Client: The target is acyl carrier protein from Legionella: MKREQVTERIQELFRDVFDDQSLVIHESMSSSNLATWDSLHHISLLVAIQNEFQIKFSLIEIQDLQNIGSIIDLILQHVNAE

The starting antibody Fv, numbered sequentially along each chain, is: VH: QVQLQQSGAELVRPGTSVKISCKASGYTFTDSFMGWVKQRPGHGLEWIGDINPSSGSTNYNEKFKGKATLTADTSSSTAYMQLSSLTSEDSAVYFCATNNIIGIYWGQGTTLTVSS VL: DIQMTQSSSSFSVSLGDRTTITCKASEDVRGILAWFQQKPGNAPRLLISGDGVLQTGVPSRFSGSGSGKDYTLSITSLQTEDVATYYCQQNRRRPYTFGGGTKLEIK

Predicted complex (target, then binder):
């Protein structure tokens, strides 16, 4: 998959999980830029991503996430490996 | 360590207003919403609303629109809730609470007694 | 608004026993739900966030499960310090409503 395709699909997951249809993501966004991004929404977002792409993240991979860009990188690593 | 320190107990008369403070420390105050919760015996916990301290944007439970006004002062890392036109139904313990990426944290509570 | 229902208002439980507390949402909350413990005179304390993630310092005898509309909090090997009222709260959609609470008492 290409980065643009992943971004487009997770855009909808962000809108759904954060209950905000006006939300537009960009790669530099993190919990420090989006006040709704708390521990509860973080867990739900990761579950939604894993279900959407049929992948599973390890605890170490999850701990290393910094922003939306790092989430896209991780998705691409998993989906392009198999 | 995240800490939310609320102002002390209030005893006030009906028809007046009160302003409860919630001072935050141990995290970046502007990163997270600050919420407010009412607790009365027999009524459980009721979510009043929240404020985004960075923008001043507020969300209210419809039940508390016109009753509660939420503000925040980023220079002091302090959130405020003003309750207006007080009645005996406003007698309760009020909590501030914040949800951030680390967890969910509560203030110690502020007891408000509205007495004629 | 999303209604949160805790079907039991109180339980009497023996020390060392297992108990479960349930919380039902009127619509899917996507696991965006928290469980709180509250003892008299104190603020609520977060126990479990998300799909069963324990908060730091919460004993492992607490566990959470559920999905969609149906969520449970389980306490194994009940201790005297677990006597409290337990609330669920959904954070899926504002207003972020609470369940009515479930009080645990010792027989």
């Amino acid at each position: 998959m290409k980065r643009e395709q992943v971004t487009e699909r997770i855009q909808e997951l962000f809108r759904d999980v954060f209950d905000d249809q006006s939300l537009v993501i960009h790669e530099s966004m993190s919990s420090s830029n989006l006040a709704t991004w708390d521990s509860l929404h973080h867990i739900s977002l990761l579950v939604a991503i894993q279900n959407e792409f049929q992948i599973k993240f390890s605890l170490i991979e999850i701990q290393d996430l910094q922003n939306i860009g790092s989430i896209i990188d991780l998705i691409l690593q998993h989906v392009n490996a198999e | 360590q995240v800490q939310l320190q609320q102002s002390g107990a209030e005893l006030v008369r009906p028809g007046t207003s009160v302003k409860i403070s919630c001072k935050a420390s141990g995290y970046t105050f502007t990163d997270s919403f600050m919420g407010w919760v009412k607790q009365r015996p027999g009524h459980g916990l009721e979510w009043i609303g929240d404020i985004n301290p960075s923008s001043g944007s507020t969300n209210y439970n419809e039940k508390f629109k016109g009753k509660a006004t939420l503000t925040a002062d980023t220079s002091s890392s302090t959130a405020y809730m003003q309750l207006s036109s007080l009645t005996s139904e406003d007698s309760a313990v009020y909590f501030c609470a914040t949800n951030n990426i680390i967890g969910i944290y509560w203030g110690q509570g502020t007891t408000l007694t509205v007495s004629s | 608004d999303i209604q949160m229902t805790q079907s039991s208002s109180s339980f009497s439980v023996s020390l060392g026993d297992r108990t479960t507390i349930t919380c039902k949402a009127s619509e899917d909350v996507r696991g965006i739900l928290a469980w709180f413990q509250q003892k008299p005179g104190n603020a609520p304390r977060l126990l479990i966030s998300g799909d069963g993630v324990l908060q730091t310092g919460v004993p492992s005898r607490f566990s959470g499960s559920g999905s969609g509309k149906d969520y449970t909090l389980s306490i194994t090997s009940l201790q005297t310090e677990d006597v409290a009222t337990y609330y669920c709260q959904q954070n899926r959609r504002r207003p972020y409503t609470f369940g009515g609470g479930t009080k645990l008492e010792i027989k």

Consultant: All structures and binding effects here are computed estimates, untested by experiment.

Client: What does HC N100R + G103A do?

Consultant: The modelled interaction gets much weaker. In CDR-H3, Asn100 made a backbone-to-backbone hydrogen bond with target Ser39, which Gly103 grazed. The variant has no reliable pose, perhaps because larger side chains crowd this spot.

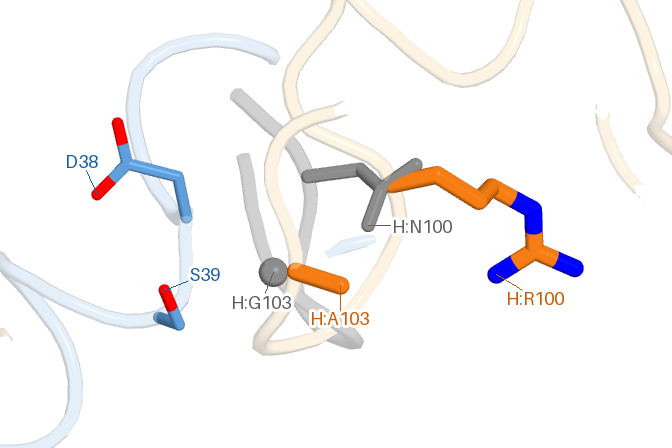
HC N100R + G103A overlaid on the earlier pose near target Asp38 and Ser39, with old side chains gray, new ones orange and target residues blue. Here and below, any dashes link polar atoms that lie close in one sampled model; the discussion ignores those that don't recur across predictions.

Client: And HC D31P + LC R93F?

Consultant: This weakens the modelled interaction, and the pose shifts. In CDR-H1, Asp31 rested against target Ser32, whereas proline's backbone hydrogen-bonds to target Ser31. In CDR-L3, phenylalanine loses Arg93's faint contact with target Asp19.

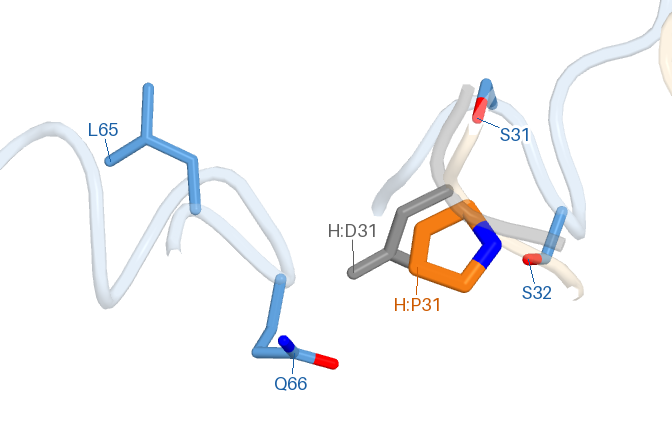
HC D31P near target Ser31 and Ser32, with the old binder overlaid on the new pose.

Client: What about HC N99D?

Consultant: The modelled interaction is far weaker. Asn99 of CDR-H3 lay against target Asp38, and with aspartate no dependable pose emerges. Repulsion between the acids may contribute in this setting.

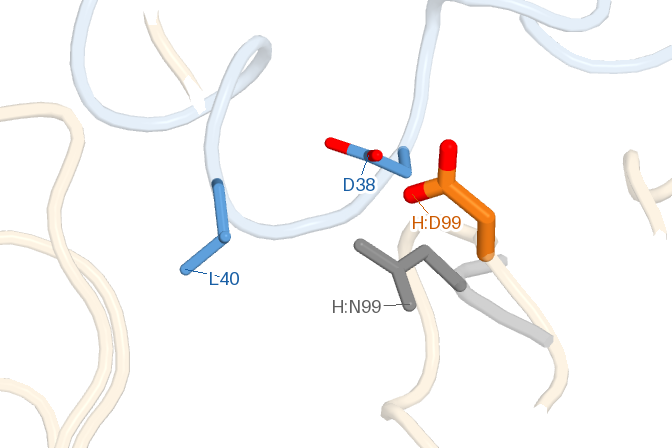
HC N99D overlaid on the earlier pose beside target Asp38 and Leu40.

Client: How does HC F33E fare?

Consultant: The modelled interaction hardly changes, so the incumbent stays. Phe33 of CDR-H1 covered Ala35 and Thr36 in a target loop. Glutamate keeps only the Ala35 contact, suggesting that a ring is not essential here.

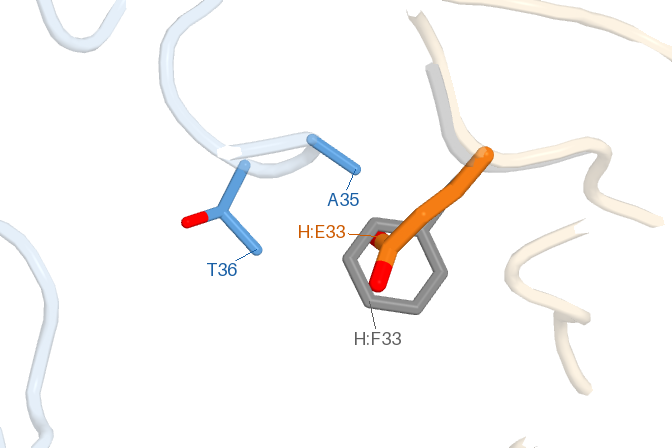
HC F33E beside target Ala35 and Thr36.

Client: HC G103A + LC R30T?

Consultant: The modelled interaction weakens sharply, leaving no trustworthy pose. Arg30 of CDR-L1 formed a salt bridge with target Asp16 and a backbone hydrogen bond to target Ser44. Threonine cannot supply that charge, but G103A recurs here and could also be responsible.

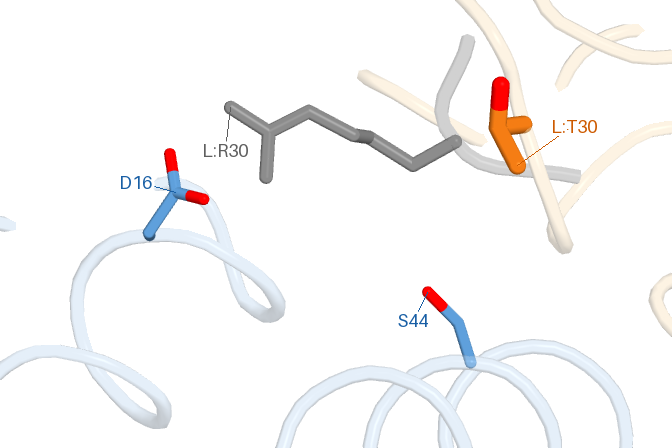
LC R30T overlaid on the earlier pose near target Asp16 and Ser44.

Client: What happens with HC I101K + LC R30K?

Consultant: The modelled interaction gets stronger, making this the incumbent. In CDR-H3, Ile101 leaned on target Ser31 and His42; lysine leaves His42 but adds a hydrogen bond to Ser31. LC Lys30 keeps both of arginine's bonds and also packs against target Asp16. Either mutation could account for the gain.

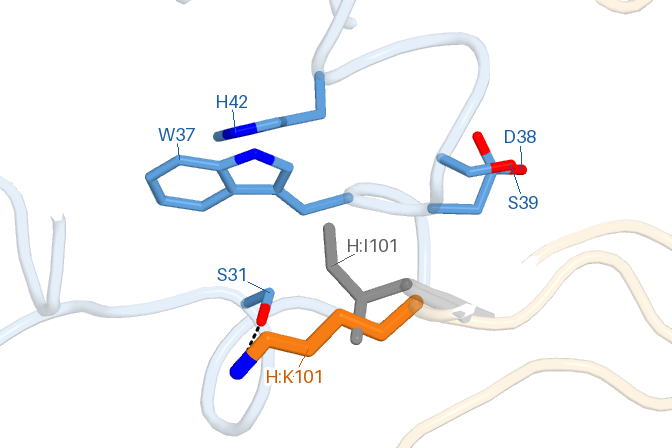
HC I101K among target Ser31, Trp37 and His42.

Client: And HC F33A?

Consultant: Here the modelled interaction is much weaker. Phenylalanine's contacts with target Ala35 and Thr36 give way to an uncertain pose. Since glutamate was tolerated earlier, alanine may simply be too short.

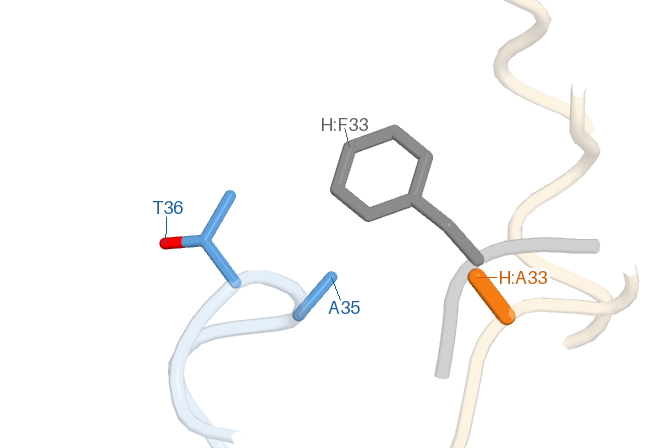
HC F33A near target Ala35 and Thr36.

Client: What of HC F33K + LC N91H?

Consultant: They weaken the modelled interaction greatly. HC Lys33 trades packing on target Ala35 and Thr36 for a salt bridge with Asp38. In CDR-L3, His91 retains asparagine's contact with target Leu40 and its backbone hydrogen bond to His41. These contacts do not readily explain so large a loss.

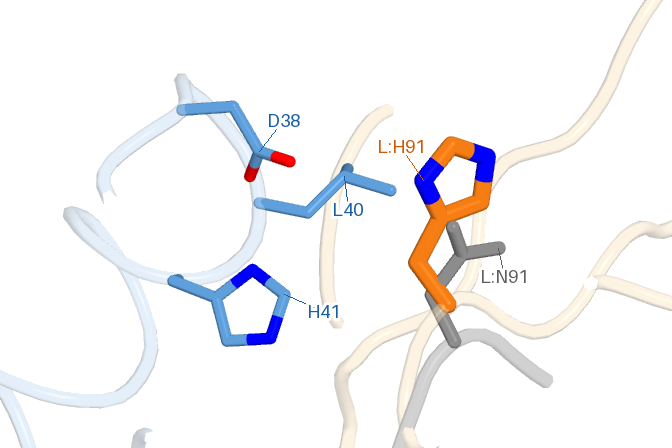
LC N91H beside target Leu40 and His41.

Client: HC S32F + LC N91W?

Consultant: The modelled interaction comes out far weaker. In CDR-H1, Ser32 skimmed target Ala35, while phenylalanine reaches Asp38. LC Trp91 adds packing against target His41. However, HC Ile104 and LC Ala34 lose target Leu40, and LC Lys30 loses its bond to Ser44. The added bulk may disturb the fit around that helix.

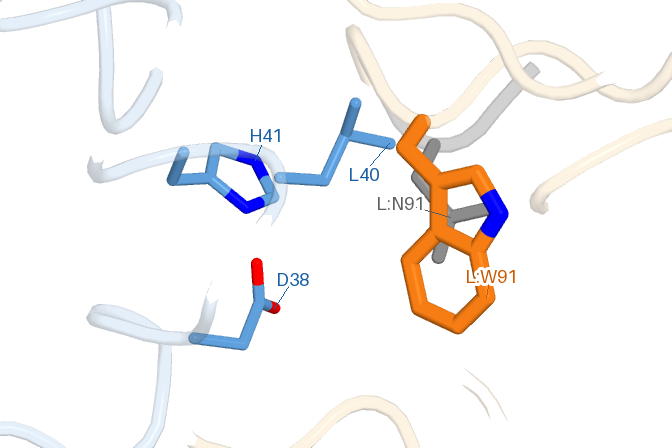
LC N91W near target Asp38, Leu40 and His41.

Client: What does LC S49Q do?

Consultant: The modelled interaction stays about level, and the mutation is not kept. This framework serine only brushed target Leu40 and Ile43. Glutamine packs against both and hydrogen-bonds to Ser39 and the Leu40 backbone. HC Ile104 and LC Ala34 lose Leu40, though, which may cancel the benefit.

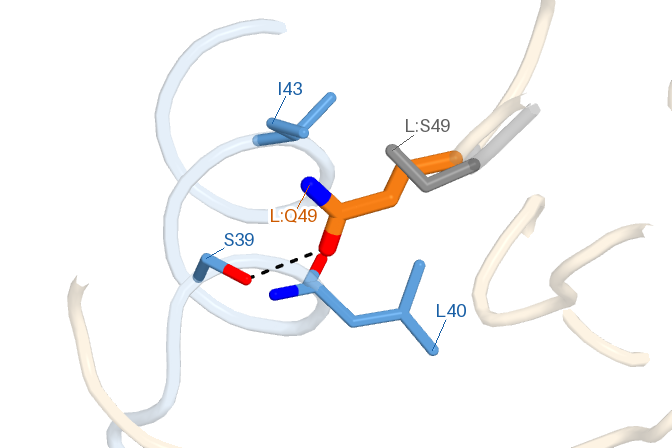
LC S49Q beside target Ser39, Leu40 and Ile43.

Client: And HC N100S + LC R92N?

Consultant: The modelled interaction gets much weaker, with no convincing pose. Arg92 of CDR-L3 bonded to the backbone of target Asp16 and Val17, formed a salt bridge with Asp16 and touched Asp19. Asparagine lacks its reach and charge, although replacing HC Asn100, beside target Ser39, may also matter.

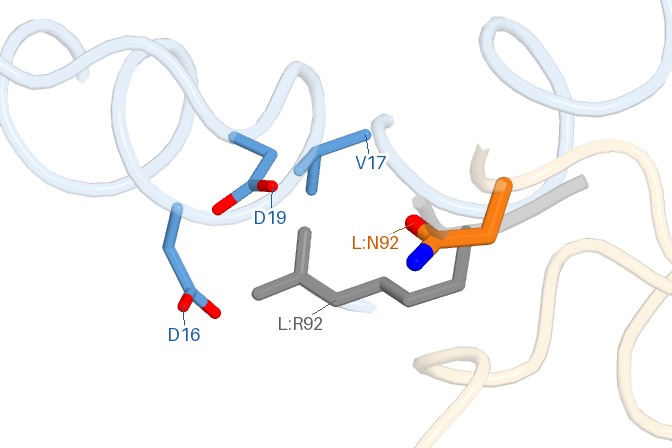
LC R92N overlaid on the earlier pose near target Asp16, Val17 and Asp19.

Client: What about HC N99D on the current incumbent?

Consultant: This time the modelled interaction gets stronger, and the mutation is carried forward. Asp99 still sits near the like charge of target Asp38, but hydrogen-bonds to the side chain and backbone of Ser39. HC Lys101 gains bonds to the target backbone at Ser31, Leu34 and Ala35, while HC Asn100 and LC Asn91 lose their backbone bonds. Only the two lysines distinguish this from the earlier attempt, so nearby Lys101 plausibly offsets the extra negative charge.

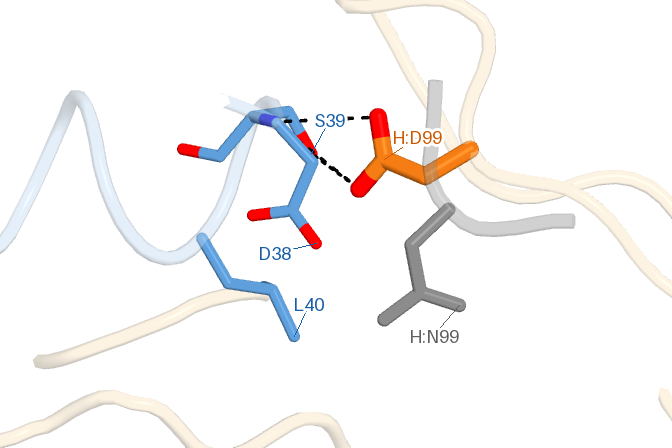
HC N99D beside target Asp38, Ser39 and Leu40.

Client: HC N52Q + LC R93P?

Consultant: A large weakening of the modelled interaction follows. In CDR-H2, Gln52 sits more closely against target Ala35 than asparagine did. LC Arg93 had by now formed a salt bridge with target Asp19, which proline cannot make. LC Arg92 also loses its bond to target Val17, so proline may distort the loop.

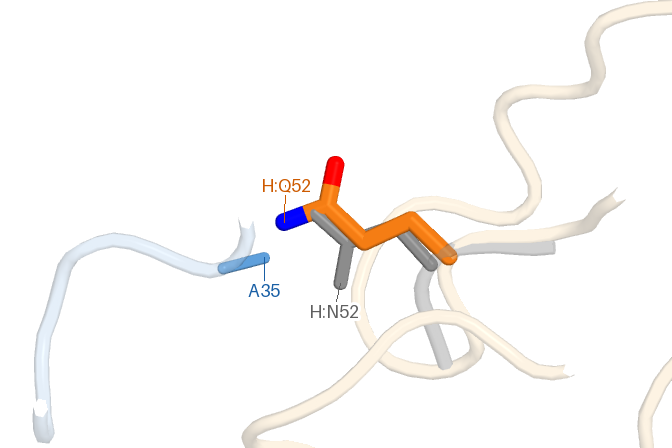
HC N52Q beside target Ala35.

Client: How does LC R92L fare?

Consultant: It makes the modelled interaction far weaker, and the pose becomes unreliable. Arginine bonded to the backbone of target Asp16 and Val17 and paired with Asp19. Leucine offers neither charge nor side-chain hydrogen bonds, and this lone mutation suggests the acidic patch depends on them.

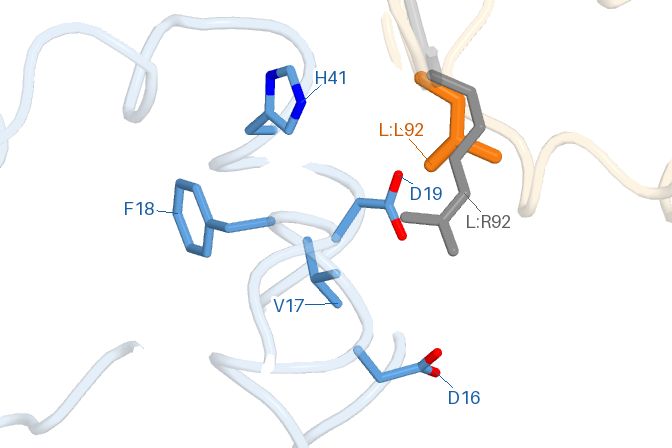
LC R92L overlaid on the earlier pose near target Asp16, Val17 and Asp19.

Client: And LC G31V + L33M?

Consultant: The modelled interaction strengthens, and both join the incumbent. In CDR-L1, Gly31 had no consistent contact, whereas valine rests on Ser44 in the target helix. Met33, like leucine, only grazes target Leu40. The added packing is a plausible cause, but neither mutation is tested alone.

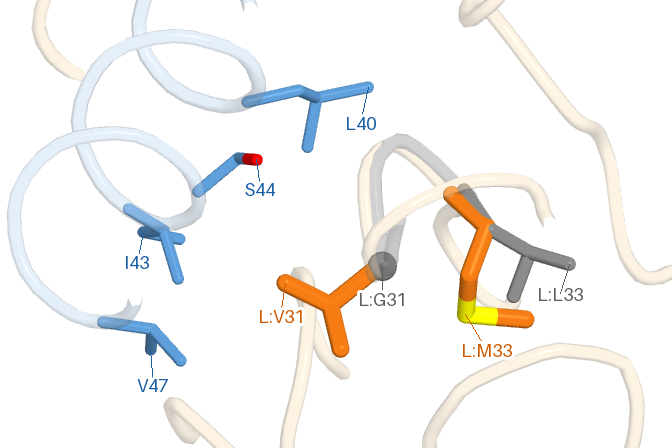
LC G31V + L33M near target Leu40, Ile43, Ser44 and Val47.

Client: What about HC F33Y + K101I?

Consultant: The modelled interaction gets weaker. Tyr33 keeps target Ala35 but loses Thr36. Lys101 bonded to the target backbone at Ser31, Leu34, Ala35 and Trp37, whereas isoleucine merely packs against Ser31 and His42. Backbone carbonyls suit lysine's amino group, so its removal probably contributes.

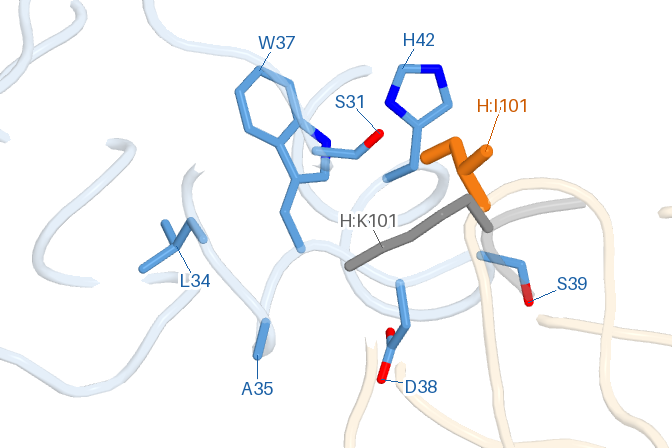
HC K101I near target Ser31, Leu34, Ala35, Trp37 and His42.

Client: HC I104P + LC S49D?

Consultant: The modelled interaction falls off steeply, with no credible pose. Ile104 of CDR-H3 packed against target Leu40, and LC Ser49 lay near Leu40 and Ile43. Proline may reshape the loop, or aspartate may sit poorly beside these hydrophobic residues.

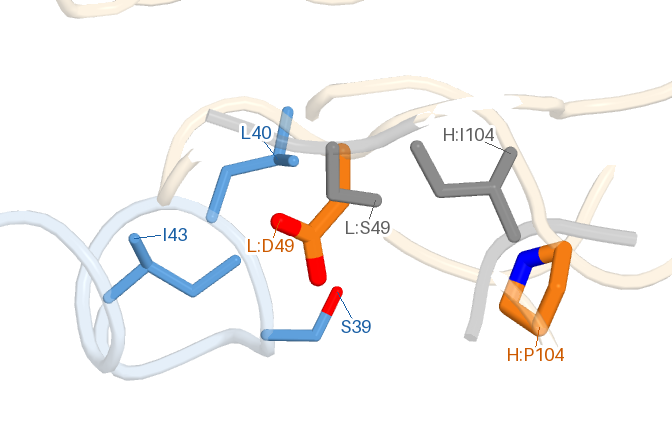
HC I104P + LC S49D overlaid on the earlier pose near target Ser39, Leu40 and Ile43.

Client: And HC D99H + LC A34V?

Consultant: The modelled interaction is much weaker. HC His99 touches target Asp38 but lacks aspartate's bonds to Ser39. In CDR-L1, Val34 contacts target Leu40 as alanine did, yet HC Ile104 loses Leu40 and LC Val31 loses Ser44. Lost bonds, crowding or both could be responsible.

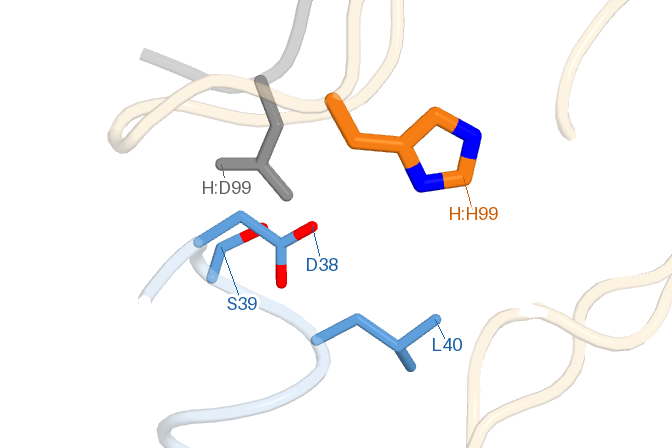
HC D99H beside target Asp38, Ser39 and Leu40.

Client: Which design is best overall?

Consultant: The incumbent carrying HC N99D + I101K and LC R30K + G31V + L33M, whose modelled interaction is far stronger than the start's. Its sequence is: VH: QVQLQQSGAELVRPGTSVKISCKASGYTFTDSFMGWVKQRPGHGLEWIGDINPSSGSTNYNEKFKGKATLTADTSSSTAYMQLSSLTSEDSAVYFCATDNKIGIYWGQGTTLTVSS VL: DIQMTQSSSSFSVSLGDRTTITCKASEDVKVIMAWFQQKPGNAPRLLISGDGVLQTGVPSRFSGSGSGKDYTLSITSLQTEDVATYYCQQNRRRPYTFGGGTKLEIK

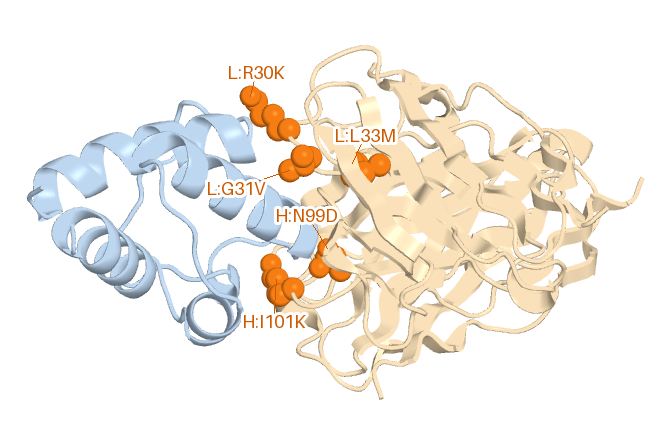
The whole final complex, with the target pale blue, the binder pale orange and side chains differing from the start as orange spheres.

Client: What does this target want from a binder?

Consultant: The predictions favor positive side chains at LC positions 30, 92 and 93, facing target Asp16 and Asp19, with the clearest evidence for Arg92. They favor HC Lys101 bonding to the target backbone between Ser31 and Trp37, and HC Asp99 bonding to Ser39, though that aspartate helps only with the two lysines in place. HC position 33 seems to need enough length to reach target Ala35.

Along the target helix from Leu40 to Ser44, they favor compact hydrophobic packing from HC Ile104 and LC Val31, Ile32, Ala34 and Val53. They disfavor removing the positive charges or shrinking HC Phe33 to alanine. Extra bulk at HC Gly103, LC Ala34 or LC Asn91, and prolines in the contacting loops, also look best avoided, although those appear only in paired mutations.